Client: What surface of the target does the binder cover?

Consultant: A largely helical face of a trafficking protein particle complex subunit from Blastocystis, hydrophobic in the middle with charged residues along its edges.

Client: Here is the target: MEDQPSTISAELLSLTYGAFISQIVKDYEDVTEINKQIDLLGYNMGLRLVEDYLSKTHTRGIKSFQATCQDVASKAFPMYTGVEASVENWNSDEQSCILRFTNNPLTLYVEIPDELKGIHYSGVYCGVIRGALEMIHMKVECVFKEDMLLGAPANEIKIRFIEYLDDSTQYMLDDE

And the starting 76-residue minibinder: MSEEEKKEIIEKVVKFLVEQGFSEEAARELIKEAEETDPDALDEFLENFASGSREDKVESYAVLLGFLLRKIKALQ

A model of the two together, with the target as the first chain:
């Protein structure tokens, strides 16, 4: 009979996210700036989550971009959202893929008011991936292509590799 | 920050969360759990929340949401 660690329900997470989005909407008012702040919110979350991820998976060193995307889908997504995602449509010429998932617990209780169309409530996912991958020395572009919150049959994020960030040879040595 | 300043900021956070739809009990439990499990993260959140800039407020949101994500039970 093990003590259950203190855990937070998906409802509390979703309510908290909704509260912060509501305040961002009030403070910034402009849809373009609101969307920028949602992306920055995710980016700053990603910077802080990567150490927790690496600790829990005992991961050291830099993997290829393709392997990293697979880890995002098969390890990070279940760990933090409880949802398995898949990497699809790998494009070697562009160095990009589609991250696909069919459940979105972060926005479970979010409804889009008609007067606030254009706000990217799920854009935080793109920010998180971008921030986390930058902490492991991969600069990427992430764009939400399909969102179930807006009626799509699945959520799809396009992740495109831009460049390796070059200031930590320790990570590269671990691959050898 | 002093203990009195920290208590004042916590009351502002509780009021903010209640305005957003939290019960006061849920808001206070959230803060209590953060203090018990990661007091440095709570202090960072409170400092950024209390700053006068809306950009620091958004950063404080990232701190707390990151904490909540670490507490979510994996589906395994």
């Amino acid at each position: 009979m093990e003590d259950q660690p203190s855990t937070i329900s998906a409802e509390l997470l979703s309510l908290t996210y909704g509260a912060f989005i509501s305040q961002i909407v009030k403070d910034y008012e402009d849809v373009t700036e609101i969307n920028k702040q949602i992306d920055l919110l995710g980016y700053n979350m990603g910077l802080r989550l990567v150490e927790d991820y690496l600790s829990k998976t005992h991961t050291r060193g830099i993997k290829s971009f393709q392997a990293t995307c697979q880890d995002v889908a098969s390890k990070a997504f279940p760990m933090y959202t409880g949802v398995e995602a898949s990497v699809e449509n790998w494009n070697s010429d562009e160095q990009s893929c589609i991250l696909r998932f069919t459940n979105n617990p972060l926005t479970l209780y979010v409804e889009i008011p008609d007067e606030l169309k254009g706000i990217h409530y799920s854009g935080v996912y793109c920010g998180v991936i971008r921030g986390a991958l930058e902490m492991i020395h991969m600069k990427v572009e992430c764009v939400f292509k399909e969102d179930m919150l807006l009626g799509a049959p699945a959520n799809e994020i396009k992740i495109r590799f831009i460049e390796y960030l070059d200031d930590s040879t320790q990570y590269m040595l671990d691959d050898e | 920050m002093s203990e009195e300043e920290k208590k004042e900021i916590i009351e502002k956070v509780v009021k903010f969360l209640v305005e957003q739809g939290f019960s006061e009990e849920a808001a206070r439990e959230l803060i209590k759990e953060a203090e018990e499990t990661d007091p440095d993260a709570l202090d960072e959140f409170l400092e950024n929340f209390a700053s006068g800039s809306r950009e620091d407020k958004v950063e404080s949101y990232a701190v707390l949401l990151g904490f909540l994500l670490r507490k979510i039970k994996a589906l395994q």

Consultant: All structures and changes in binding here are computed, not measured. Mutations are in the binder, and the residues they contact are the target's.

Client: Does binding get worse or better with L69F and K73A?

Consultant: Better, most likely. Both sit in helix 4, the binder's main contact helix. Phe69 keeps leucine's contacts with target Leu13, Leu49 and Tyr80 and adds Met45. Lys73 only grazed the target, whereas Ala73 nestles against Lys56, Met79 and Tyr80. A closer hydrophobic fit may explain the gain, though neither mutation is tested alone. Both carry forward.

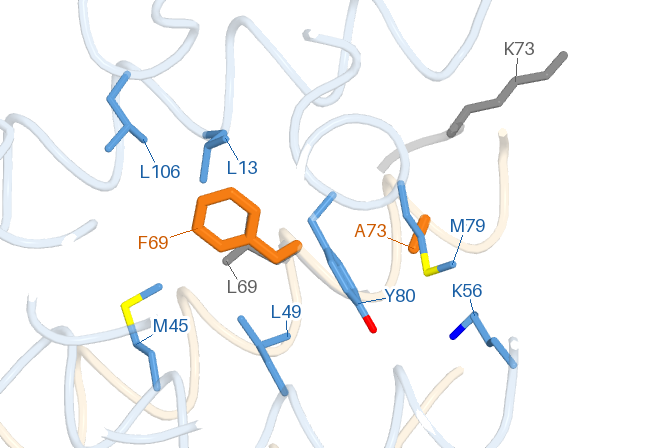
L69F and K73A near target Met45, Met79 and Tyr80, with old side chains gray, new ones orange and target residues blue. Only one of the repeated predictions is pictured each time, with dashes for its possible hydrogen bonds; the discussion ignores those that don't recur across predictions.

Client: Does the Y61R, L65V variant gain or lose affinity against the running best?

Consultant: It loses a great deal of predicted affinity. In helix 4, Arg61 forms a salt bridge with target Asp27 but gives up tyrosine's contact with Ile24. Val65 retains Phe20 and Met45 but no longer reaches Thr16, Tyr17 or Leu41. The salt bridge apparently cannot repay the lost packing, and the pair is dropped.

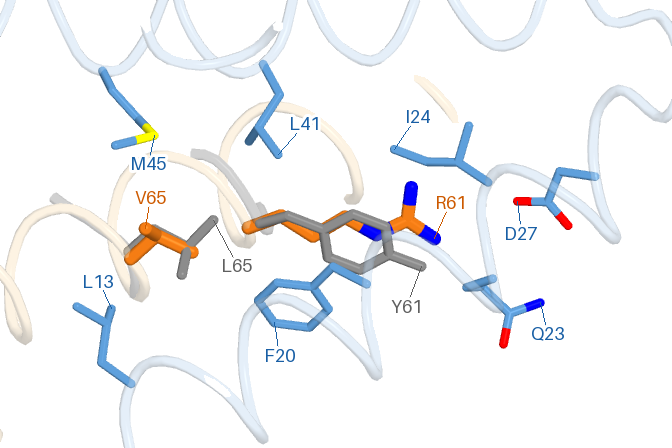
Y61R and L65V near target Phe20, Ile24, Asp27 and Met45.

Client: Does L65Y compromise recognition of the target?

Consultant: Yes, severely, in the prediction. Leu65 fits among target Thr16, Tyr17, Phe20, Leu41 and Met45, while tyrosine yields no reliable binding arrangement. Its ring and hydroxyl may be too much for that space. Leucine stays.

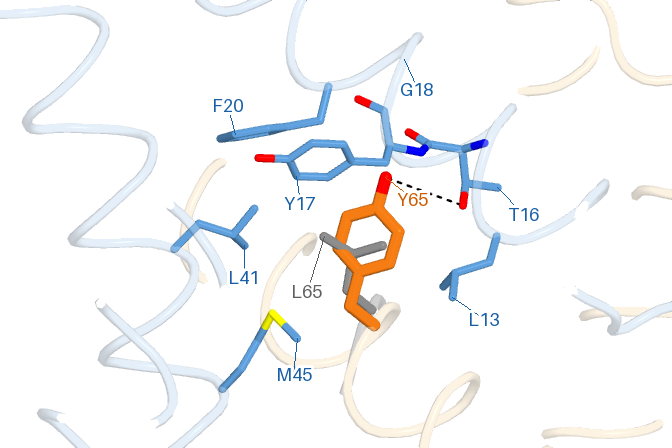
L65Y among target Thr16, Tyr17, Phe20 and Met45.

Client: Judge L30S with L75M: does binding drop?

Consultant: Yes, it is expected to drop sharply. In helix 2, small, polar Ser30 loses leucine's contact with target Leu12. Position 75, ending helix 4, only skims the target either way. Leu30 may also support the binder's fold, but that is inference. Neither is kept.

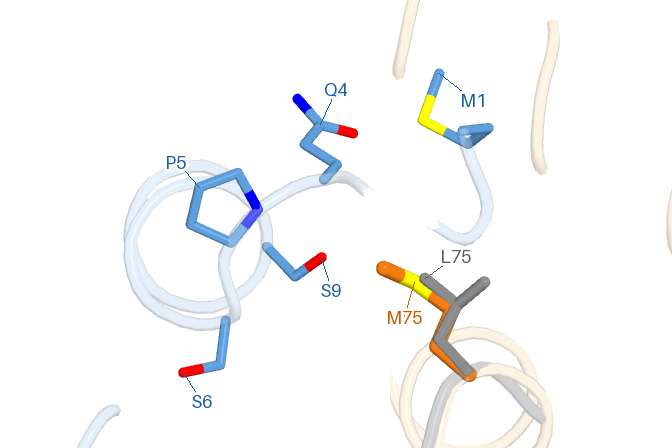
L75M near target Gln4 and Ser9.

Client: Is binding worse or better with E59P and L75H?

Consultant: Worse, most likely. Pro59 removes glutamate's salt bridge to target Arg48 and could distort helix 4, since proline lacks a backbone hydrogen-bond donor. His75 loses leucine's faint touch on Ser9. The running best stands.

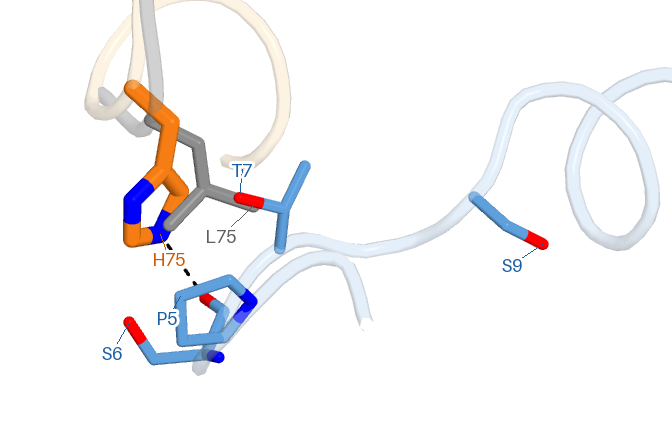
L75H near target Pro5 and Ser9.

Client: Does Q20N gain or lose affinity?

Consultant: It gains predicted affinity. In helix 1, asparagine keeps glutamine's contact with target Ala19 and adds a hydrogen bond to Ser22, perhaps because the shorter side chain places its amide better. Asn20 joins the running best.

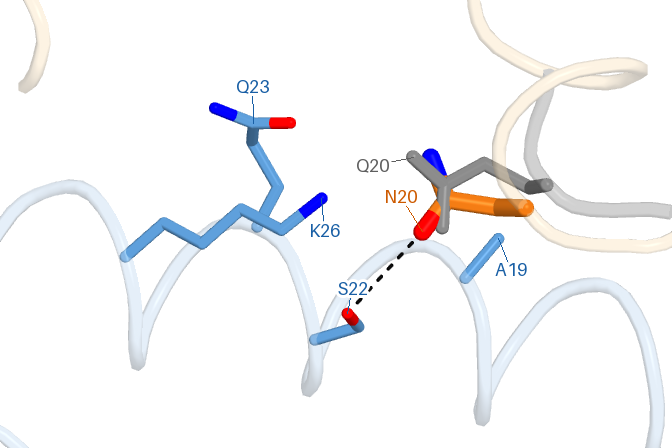
Q20N beside target Ala19 and Ser22.

Client: Do R54K and Y61N compromise recognition?

Consultant: Yes, modelled recognition suffers badly. Early in helix 4, Lys54 preserves arginine's hydrogen bond to the target Asp27 backbone and its contact with Tyr28. Asn61 still touches Phe20, but trades packing against Gln23 and Ile24 for a hydrogen bond to Gln23. The missing ring seems the likelier cause, and both are discarded.

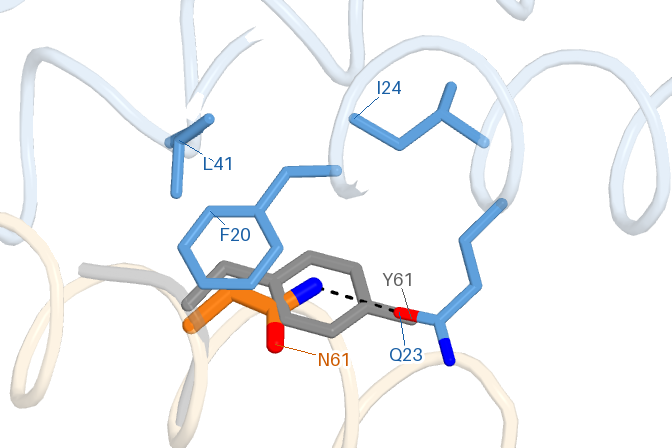
Y61N near target Phe20, Gln23 and Ile24.

Client: With F16L, G66K, L75R and Q76Y, does binding drop?

Consultant: Yes, steeply, by prediction. Leu16 in helix 1 keeps target Phe20 and Gln23 but loses Ala19. Lys66 presses against Arg48 and Leu49 where glycine took little room, bringing positive charges together. At the binder's tail, Arg75 reaches Pro5 and Ser6, and Tyr76 adds a hydrogen bond to the Pro78 backbone. Those added contacts don't explain the loss, and no single culprit emerges. None carries forward.

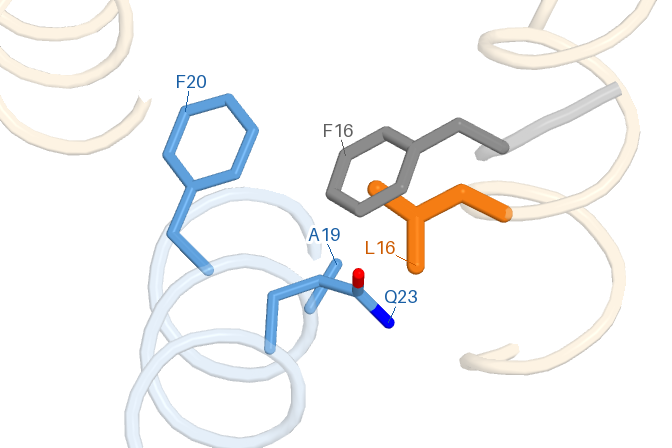
F16L near target Ala19, Phe20 and Gln23.

Client: Is binding worse or better with F16R, F69I, K71M and I72V?

Consultant: Much worse, most likely. Arg16 replaces aromatic packing on target Ala19, Phe20 and Gln23 with a hydrogen bond to Gln23. Along helix 4, Ile69 loses Met45 and Val72 loses Leu13, though Met71 picks up Ile8. Thinner hydrophobic coverage plausibly explains it. The running best is unchanged.

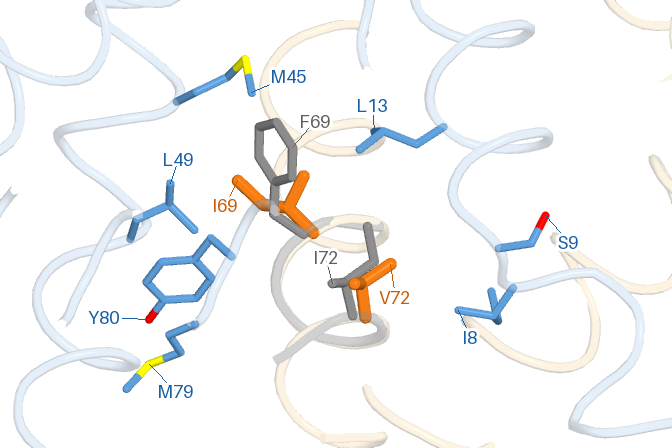
F69I and I72V near target Leu13, Met45 and Tyr80.

Client: Does Y61D with R70L gain or lose affinity?

Consultant: It loses heavily in the prediction, with no dependable bound structure. Asp61 would put a charge where tyrosine covered target Phe20 and Ile24, and Leu70 removes a positive side chain beside Asp52. Either could hurt, and both are set aside.

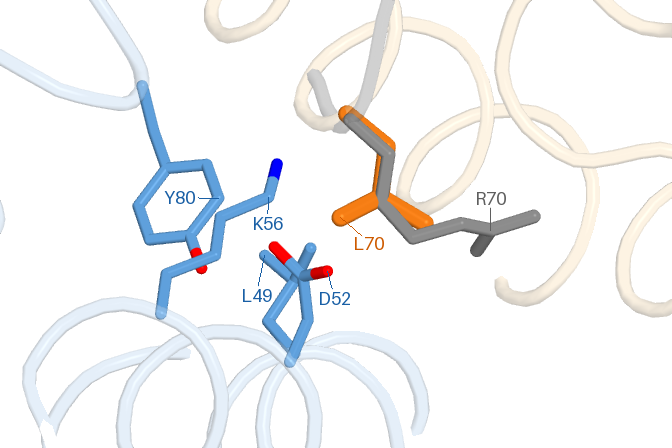
R70L near target Leu49 and Asp52.

Client: Does R54S compromise recognition?

Consultant: Yes, computed recognition weakens. Serine still touches target Tyr28 but loses the hydrogen bond to the Asp27 backbone, which arginine and lysine both make. Reach seems to matter here, so Arg54 stays.

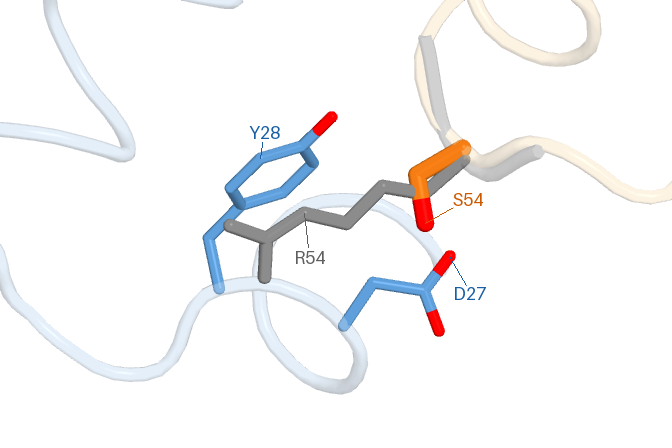
R54S beside target Asp27 and Tyr28.

Client: Judge Y61L with R70E: does binding drop?

Consultant: Yes, a large drop is predicted. Leu61 holds target Phe20 but loses Gln23 and Ile24. Glu70 gains a salt bridge to Arg48, yet places negative charge near Asp52, where arginine lay. Lost coverage and repulsion may both contribute. Neither is retained.

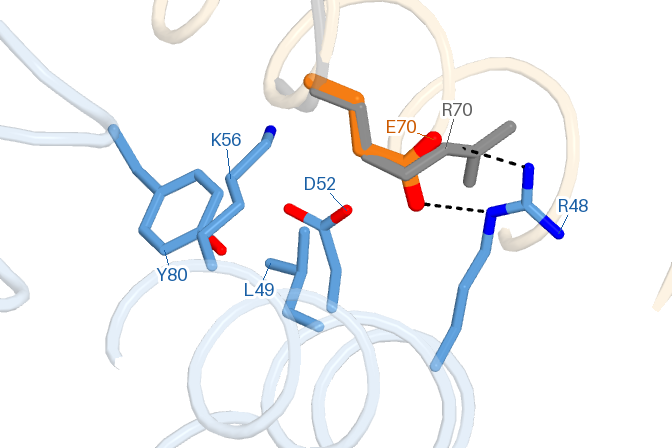
R70E near target Arg48 and Asp52.

Client: Is binding worse or better with E44A, L65M, F69Y and A74V?

Consultant: Worse, most likely. Ala44 in helix 3 loses the salt bridge to target Arg48. Met65 gains Leu13 but gives up Thr16 and Leu41. Tyr69 keeps phenylalanine's partners while bringing a hydroxyl into hydrophobic surroundings, and position 74 still just brushes Lys56. The central fit may be poorer, though the cause is unresolved. The set is dropped.

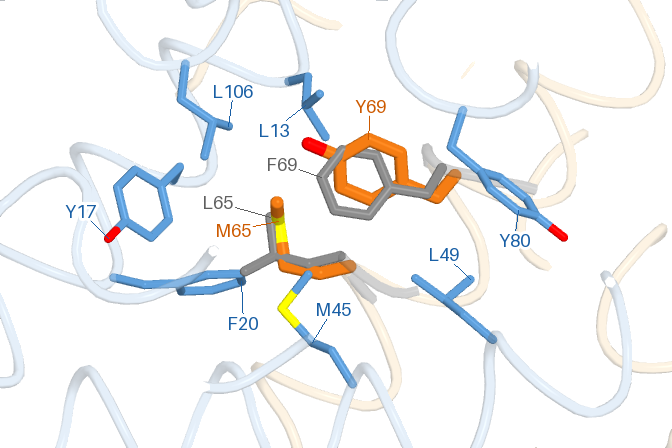
L65M and F69Y near target Leu13, Phe20, Met45 and Tyr80.

Client: Does the F22Y, E44Q, K57R, E59Q variant gain or lose affinity?

Consultant: It loses predicted affinity. In the loop after helix 1, Tyr22 adds a hydrogen bond to target Thr16 but loses Leu15. Arg57 in helix 4 turns a faint contact with Asp27 into a salt bridge. The two glutamines remove both salt bridges to Arg48, along with Glu59's hydrogen bond to Asn44, which may outweigh the gains. The running best holds.

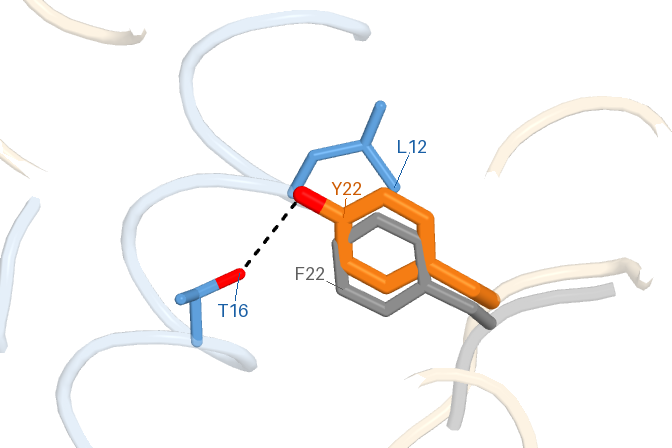
F22Y near target Leu12 and Thr16, with the old binder laid onto the new pose.

Client: Do E44Y, L68V, K71L and I72V compromise recognition?

Consultant: No, predicted recognition improves. Tyr44 loses the salt bridge to target Arg48, so that bridge appears dispensable while Glu59 keeps its own. In helix 4, Val68 retains Leu12, Leu13 and Thr16, Leu71 grazes Leu12 instead of Ser9, and Val72 keeps Leu13 and adds Ser9. Binder Phe45 now reaches target Phe20, and Phe69 reaches Leu106. Smaller side chains may let the binder settle differently, but I72V also appeared in a losing step, and credit belongs to the group. All four are kept.

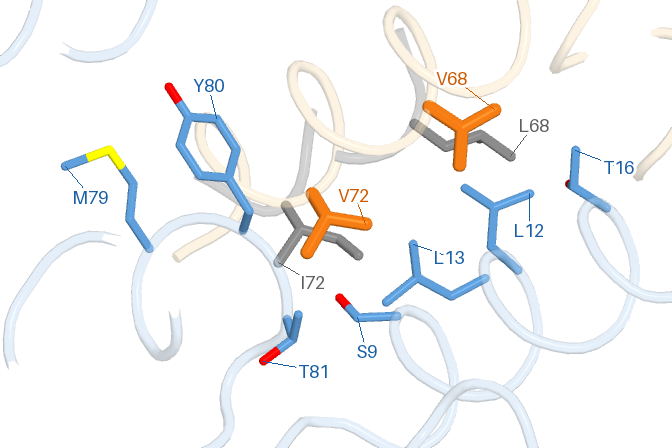
L68V and I72V near target Ser9, Leu12, Leu13 and Thr16.

Client: Which design is best overall?

Consultant: That one, with far better predicted binding than the start and a confidently modelled interface. It carries Q20N, E44Y, L68V, L69F, K71L, I72V and K73A: MSEEEKKEIIEKVVKFLVENGFSEEAARELIKEAEETDPDALDYFLENFASGSREDKVESYAVLLGFVFRLVAALQ

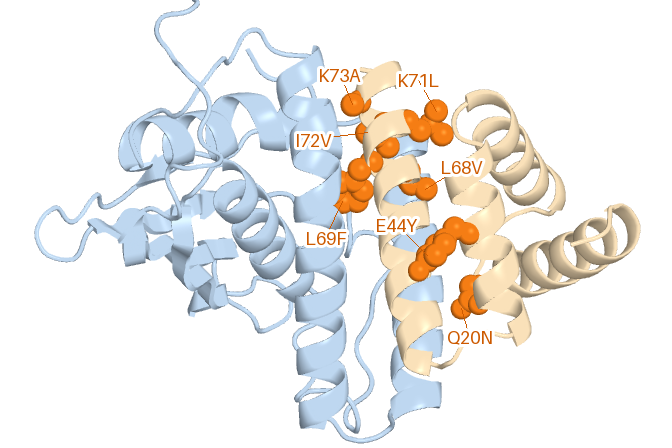
The final complex, with the target pale blue, the binder pale orange and side chains that differ from the start as orange spheres.

Client: What does this target want from a binder?

Consultant: The predictions favor a well-fitted hydrophobic face on helix 4: Tyr61 over target Phe20 and Ile24, Leu65 between Phe20 and Met45, and Phe69 among Leu13, Met45, Leu49 and Tyr80. Compact Val68, Val72 and Ala73 complete it, flanked by aromatic Phe16 and Phe22.

At the edges, they favor a short amide at binder position 20, a long hydrogen-bond donor at 54, Glu59 facing target Arg48, and Arg70 beside Asp52. They argue against tyrosine at 65 and, less cleanly because mutations came together, against losing the rings at 16 or 61, proline within helix 4, and trading central packing for new polar contacts.